The site on cystatin cpi-2 from Brugia malayi poses a mixed chemical problem. Acidic side chains, which are costly to strip of water, share the surface with nonpolar valine, proline and tryptophan residues, and a nanobody (VHH) binder has to contend with both.

Target sequence: LIHRREIPHMESKGQMQRGQVLLGGWQERSPEDNEILELLPSVLTKVNQQSNDEYHLMPIKLLNVSSQVVAGVKYKMEVQVARSECKKSASEQVNLKTCKKLEGHPDQVMTLEVWEKPWEDFLQVNILETKVLSSV

Starting nanobody sequence: QVQLQESGGGLVQPGGSLRLSCAASGFTVSTSWTSWVRQAPGEGREWVSSISPSGGNTFYAKSVKGRFTIARDNVKNTLYLLMDSLKSDDTAVYYCAKLKRGEGKHAASWGQGTQVTVSS

Backbone model:
Amino acid sequence: LIHRREIPHMESKGQMQRGQVLLGGWQERSPEDNEILELLPSVLTKVNQQSNDEYHLMPIKLLNVSSQVVAGVKYKMEVQVARSECKKSASEQVNLKTCKKLEGHPDQVMTLEVWEKPWEDFLQVNILETKVLSSV
Amino acid sequence: QVQLQESGGGLVQPGGSLRLSCAASGFTVSTSWTSWVRQAPGEGREWVSSISPSGGNTFYAKSVKGRFTIARDNVKNTLYLLMDSLKSDDTAVYYCAKLKRGEGKHAASWGQGTQVTVSS
């Protein structure tokens, strides 16, 4: 329904608040920002598509996040994730919001680069690093 | 219930200006991506502009670059499209839209539209 060009030329005047370096600059964002938290299920869906784990990973906590205005918005984020009880073998329609954490496994922290253009329904996720957390 | 009501359209001569408004209810404009989309007679819908929930990031189609400005008033919960240097090609019904994010859908809700006609 939305007509778009292949490569939108950006005329965005968007900038992040307080001392934001404009063009090309990354700005720290609040990990409690609801706009970003609402994106996490979709981000993890993309992560799970790239994973050969038996279980879907689910977001536990957004640890930090930065954003950059480009053709759309790019985010760099660290997300604490965990295996969920939702198995990939069973999941043609997984809703990560309703999955429960699988006990007995350590959480992981993933460093992700996310690029979105909501007006094109575009979301790309690159996994940059994964570290397993030490249990207490 | 999400509702969007556009207004401010009308007949204007080439080179003229208009300000479109979109009063929103059932959601807070500062929590969603919102957009302007237009549909010319006999054409499909064409994306015009978008603004991020924070309001700091705005995006425009090439066809309106430098002439249109998307803006927002969070107190009035209202989205605006300021249109300058209007051309006959801008004749269309203009819609505002709330984008639904995280569910893989293009647009979740939009209004009834407001007609903009640019003619000499």

All structures and binding changes here are computed by a predictive model, not measured. Numbering runs sequentially along each chain rather than by an antibody scheme. Every mutation is in the binder, and target residues are identified as such.

## Round 1: Arg101 to Lys

Arg101 in CDR3 becomes Lys, keeping its positive charge. The starting design has no reliable placement on the target, so the arginine's partners are unknown. The modelled interaction remains equally poor. The variant cannot be placed either, and the starting design stays the running best.

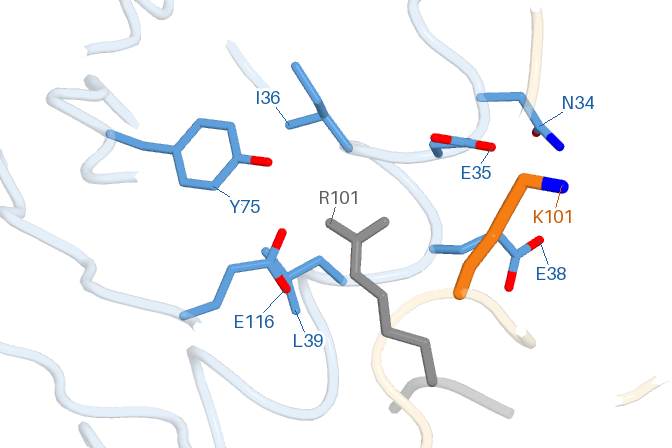
Arg101 to Lys, with the old side chain in gray, the new one in orange and target residues, including Glu35, Glu38 and Glu116, in blue. In every panel, a dashed line is a polar contact in that particular model; the text goes by what most predictions agree on, which may be fewer bonds.

## Round 2: Glu103 to Gly

Glu103 to Gly removes an acidic CDR3 side chain whose contacts are likewise undefined. The modelled interaction is essentially unchanged. There is still no dependable complex to interpret, and the mutation is dropped.

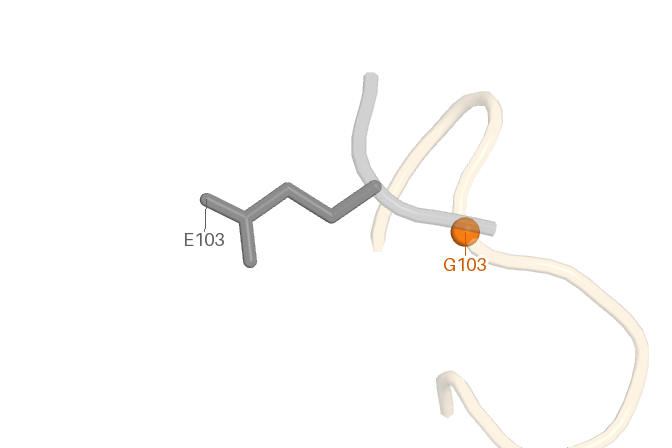
Glu103 to Gly, with no target residue near enough to be drawn.

## Round 3: Pro53 to Tyr and His106 to Ala

This round combines Pro53 to Tyr in CDR2 with His106 to Ala in CDR3. Neither original residue has assignable contacts. The modelled interaction gets stronger, and the double mutant becomes the running best.

The binder now takes a defined position. Tyr53 rests against target Glu35, forms hydrogen bonds with it that involve the backbone of each residue, and also hydrogen-bonds to target Glu38. Ala106 only grazes target Pro118 and Asp121. Unlike proline, tyrosine offers a backbone NH and a hydroxyl, which plausibly suit this acidic helix, but the gain cannot be assigned to either mutation alone.

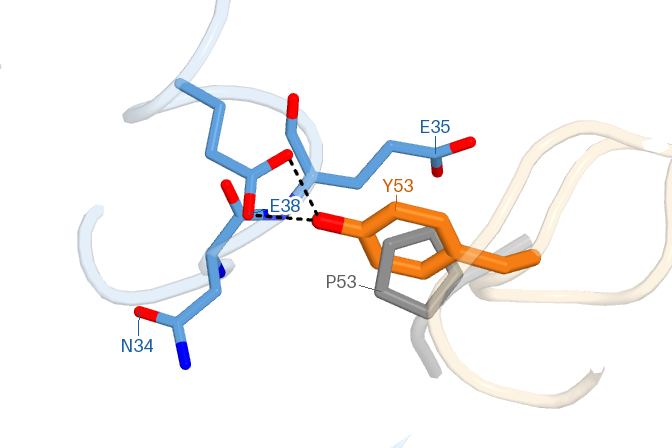
Pro53 to Tyr beside target Asn34, Glu35 and Glu38.

## Round 4: Phe59 to Met

Phe59 in CDR2, which lies against target Val69, Gly72, Val73 and Trp119, is changed to Met. The modelled interaction weakens, so Phe stays. Methionine keeps the other partners but loses target Val69, and the binder shifts, separating its Leu99 from target Pro118 while making new contacts elsewhere. A broad, rigid ring probably covers this nonpolar patch better than a flexible chain.

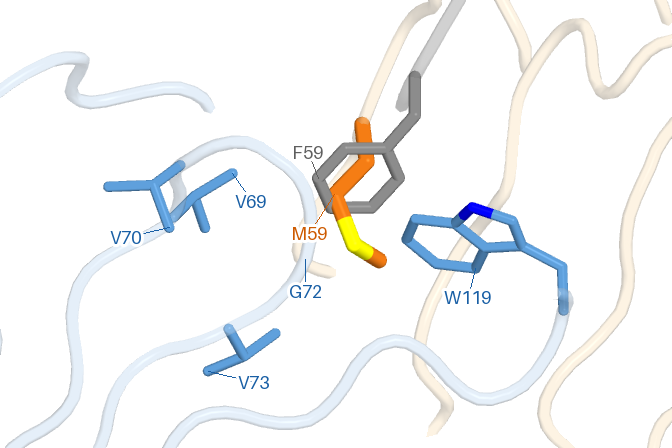
Phe59 to Met among target Val69, Gly72, Val73 and Trp119.

## Round 5: Arg101 to Phe

Arg101 is now replaced by Phe. In the running best, the arginine forms a salt bridge with target Glu116, hydrogen-bonds to the backbone of target Glu35 and leans on target Pro118. The result is a weaker modelled interaction, and Arg is retained.

The ring contacts target Leu39, Glu116, Pro118, Asp121, Phe122 and Leu123. However, the binder moves, and its Trp33, Tyr53 and Ser54 lose hydrogen bonds to the acidic helix. Wider packing apparently cannot replace arginine's charge and hydrogen bonding.

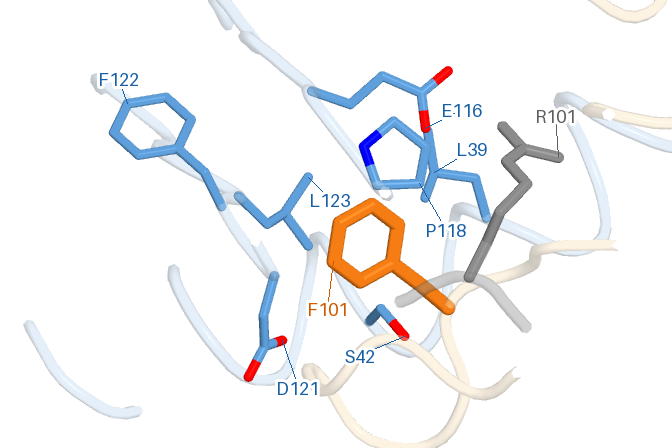
Arg101 to Phe with target Leu39, Glu116, Pro118 and Leu123.

## Round 6: Ser54 to Leu

Leu replaces Ser54, a CDR2 residue that hydrogen-bonds to target Arg29, Asp33 and Glu35. The modelled interaction gets weaker, and the mutation is set aside. The complex is no longer reliably defined, probably because a bulky hydrocarbon cannot satisfy the charged groups around the serine hydroxyl.

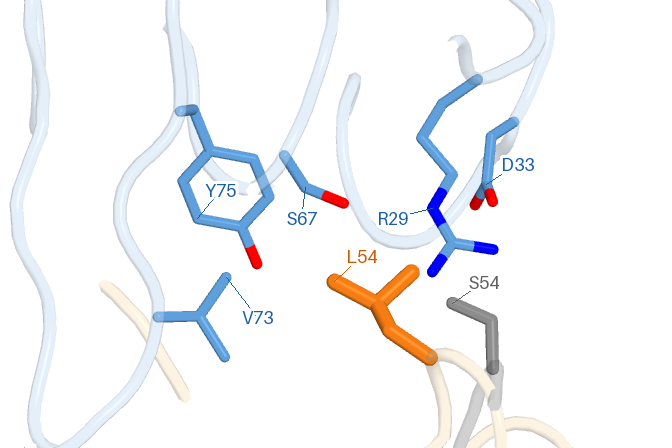
Ser54 to Leu, with the old binder overlaid on the new pose, near target Arg29, Asp33 and Tyr75.

## Round 7: Arg101 to Met and Glu103 to Phe

Arg101 to Met is paired with Glu103 to Phe. The arginine engages target Glu35, Glu116 and Pro118, whereas the glutamate only brushes target Ser42. The modelled interaction becomes far weaker, and neither mutation is kept. No trustworthy placement remains. Loss of the salt bridge is a likely contributor, in line with round 5, although Phe103 may add its own penalty.

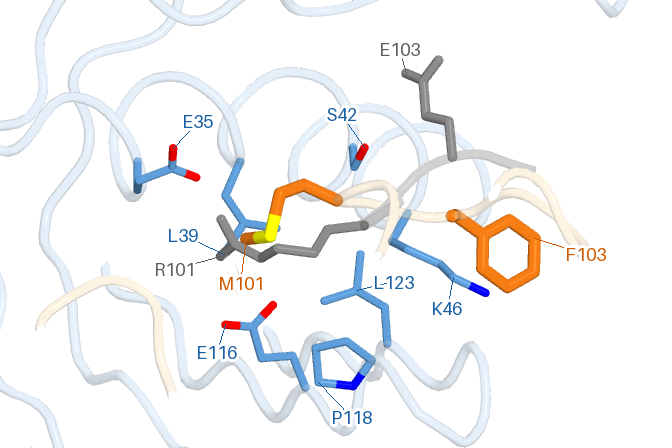
Arg101 to Met and Glu103 to Phe with target Glu35, Ser42, Glu116 and Pro118.

## Round 8: Ile51 to Asp

Ile51 in CDR2, which has no persistent contact with the target, is mutated to Asp. This weakens the modelled interaction, leaving the running best as it is. The variant's position is uncertain, so contacts offer no explanation. Repulsion from nearby target Glu11 is one possibility.

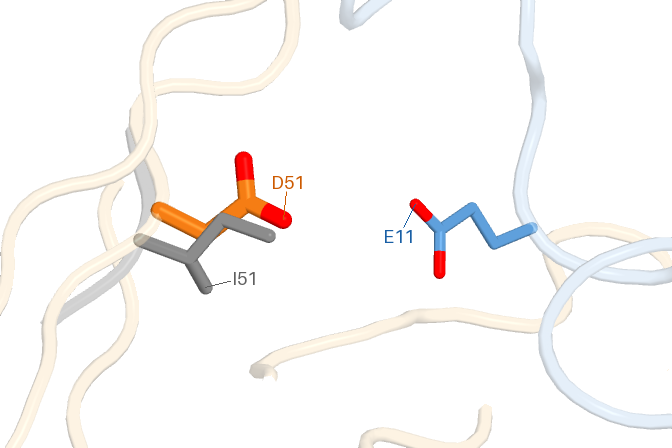
Ile51 to Asp near target Glu11.

## Round 9: Ile51 to Arg

The same Ile51, without a steady partner, now becomes Arg. The modelled interaction strengthens, and Arg51 joins the running best. It forms a salt bridge with target Glu11 and a hydrogen bond to the backbone of target Ser12. The contrast with Asp suggests that a long, positive side chain suits this target loop.

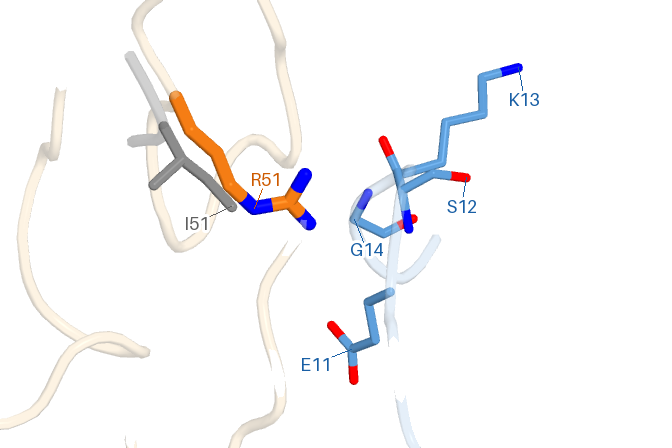
Ile51 to Arg beside target Glu11, Ser12, Lys13 and Gly14.

## Round 10: Trp33 to Ile

Trp33 in CDR1 is changed to Ile. The tryptophan hydrogen-bonds to target Glu35 and sits against target Val73, Pro118 and Trp119. A far weaker modelled interaction follows, so Trp is kept. The variant has no well-defined binding position. The indole probably links the acidic and nonpolar parts of the site, which a smaller side chain lacking a hydrogen-bond donor cannot do.

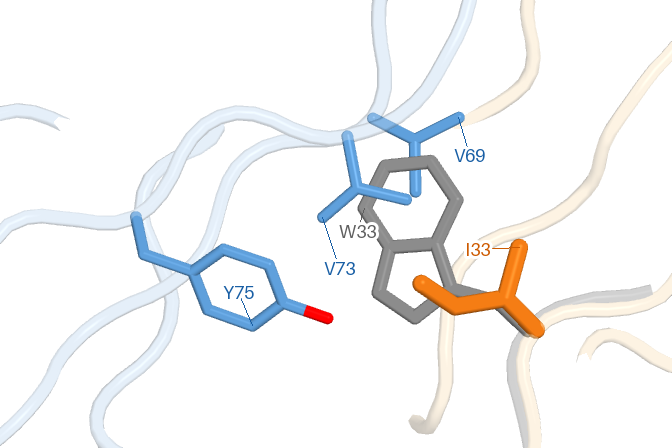
Trp33 to Ile, with the old binder overlaid on the new pose, near target Val69, Val73 and Tyr75.

## Round 11: Ser54 to His and Leu99 to Ile

Ser54 to His is combined with Leu99 to Ile in CDR3. The serine bonds to target Arg29, Asp33 and Glu35, and the leucine touches target Pro118. Together the mutations make the modelled interaction weaker, and both are dropped.

Ile99 still meets target Pro118. His54 keeps target Asp33 and Glu35 but loses target Arg29, while binder Tyr53 and Gly55 lose backbone hydrogen bonds to that glutamate. As with Leu, a larger residue at 54 may disturb the loop, though an effect of Ile99 cannot be excluded.

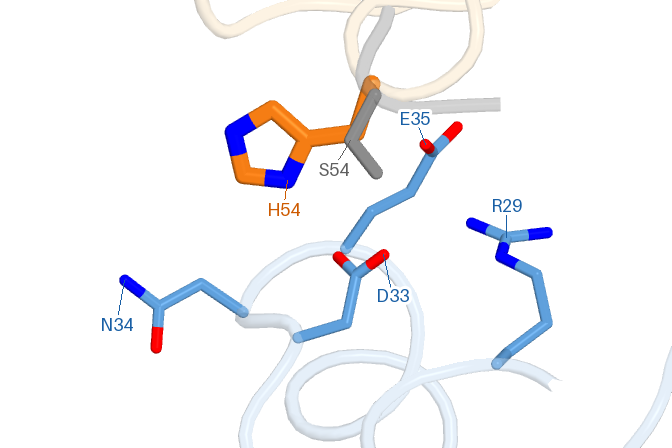
Ser54 to His with target Arg29, Asp33, Asn34 and Glu35.

## Round 12: Arg51 to Asn and Gly102 to His

Arg51 to Asn accompanies Gly102 to His in CDR3. The arginine holds target Glu11 and Ser12, and the glycine backbone hydrogen-bonds to target Ser42. The modelled interaction stays about level, and the running best is unchanged.

Asn51 has no lasting target contact, while His102 hydrogen-bonds to target Glu116 and fits against target Pro118 and Leu123 in a shifted complex. The new contacts may offset the lost salt bridge, but neither mutation is tested alone.

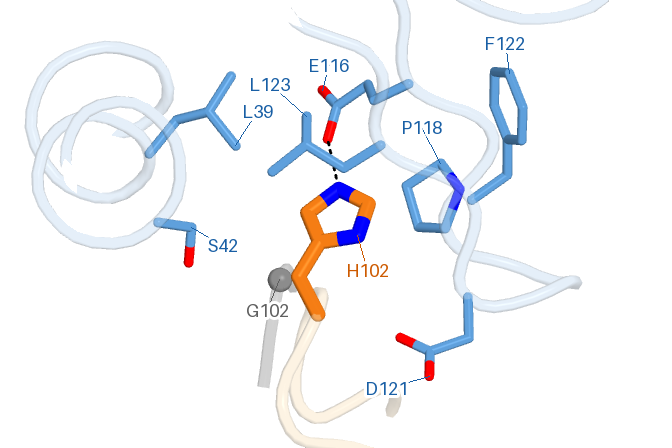
Gly102 to His among target Ser42, Glu116, Pro118 and Leu123.

## Round 13: Ala107 to Phe

Phe replaces Ala107, a CDR3 residue with no consistent target partner. The modelled interaction gets stronger, making this variant the running best. The new ring lies against target Trp119, although binder Trp33 loses contact with that residue and with target Val73. The added aromatic packing seems to outweigh those losses.

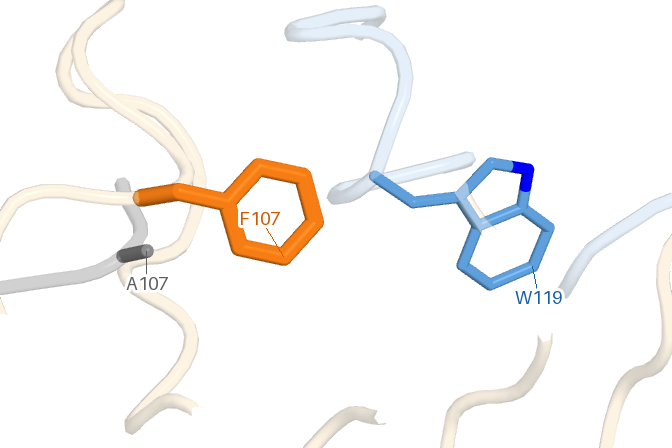
Ala107 to Phe beside target Trp119.

## Round 14: Arg101 to Asp

Arg101 to Asp reverses the charge of a residue that now forms salt bridges with target Glu38 and Glu116 and also contacts target Glu35 and Pro118. The modelled interaction weakens sharply, and Arg stays. The variant cannot be placed with confidence. A carboxylate is probably repelled by these glutamates, consistent with a preference for positive charge here.

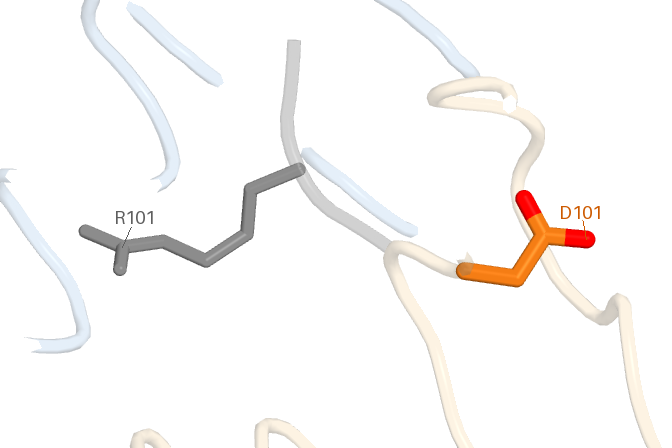
Arg101 to Asp, with the old binder overlaid on the new pose and no target residue close enough to be drawn.

## Round 15: Asn57 to Trp

Asn57 in CDR2, which touches target Val69, becomes Trp. The modelled interaction is weaker, and the mutation is not carried forward. Trp57 keeps target Val69 and adds target Met16, and further contacts appear elsewhere, so the contacts do not explain the decline.

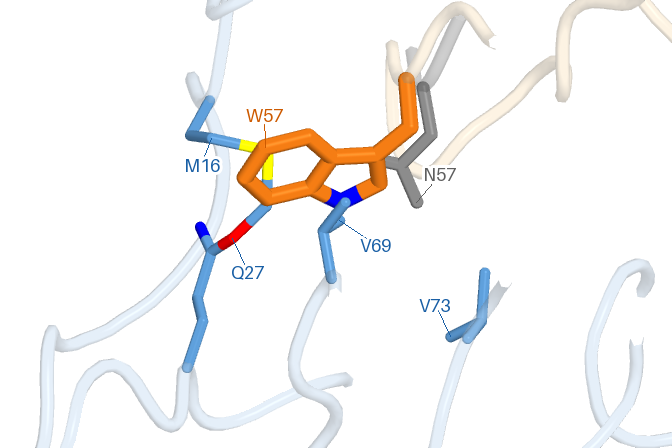
Asn57 to Trp with target Met16, Gln27, Val69 and Val73.

## The overall best design

The round 13 variant ranks highest, carrying Ile51 to Arg, Pro53 to Tyr, His106 to Ala and Ala107 to Phe. Its modelled interaction is far stronger than that of the starting design, and its interface is predicted with moderate confidence.

Final sequence: QVQLQESGGGLVQPGGSLRLSCAASGFTVSTSWTSWVRQAPGEGREWVSSRSYSGGNTFYAKSVKGRFTIARDNVKNTLYLLMDSLKSDDTAVYYCAKLKRGEGKAFASWGQGTQVTVSS

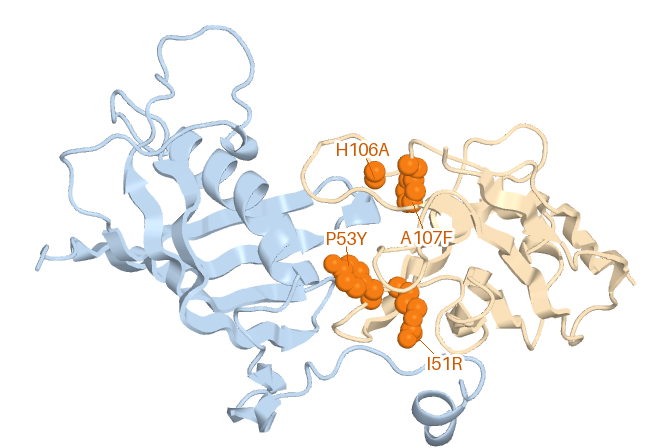
The whole final complex, with the target in pale blue, the binder in pale orange and side chains that differ from the start as orange spheres.

## What the predictions favor

Against the target's acidic residues, the predictions favor positive charges and hydrogen-bond donors. Binder Arg101 pairs with target Glu38 and Glu116, and binder Arg51 reaches target Glu11. A small hydroxyl side chain at binder position 54 suits target Arg29, Asp33 and Glu35. Binder Tyr53 extends this network, although its benefit is seen only together with Ala106.

Against the nonpolar surface, they favor well-placed aromatic rings. Binder Phe59 covers target Val69, Val73 and Trp119, and binder Phe107 joins Trp47 and Leu99 around that same tryptophan. Binder Trp33 spans both chemistries, bonding to target Glu35 while resting on target Pro118.

In the binder, the predictions argue against acidic residues at 51 or 101, nonpolar replacements for Arg101, bulk at 54, aliphatic substitutes for Trp33 or Phe59, and Trp at 57. Extra contacts alone do not ensure a stronger modelled interaction, particularly when they displace salt bridges or hydrogen bonds to the target's acidic residues.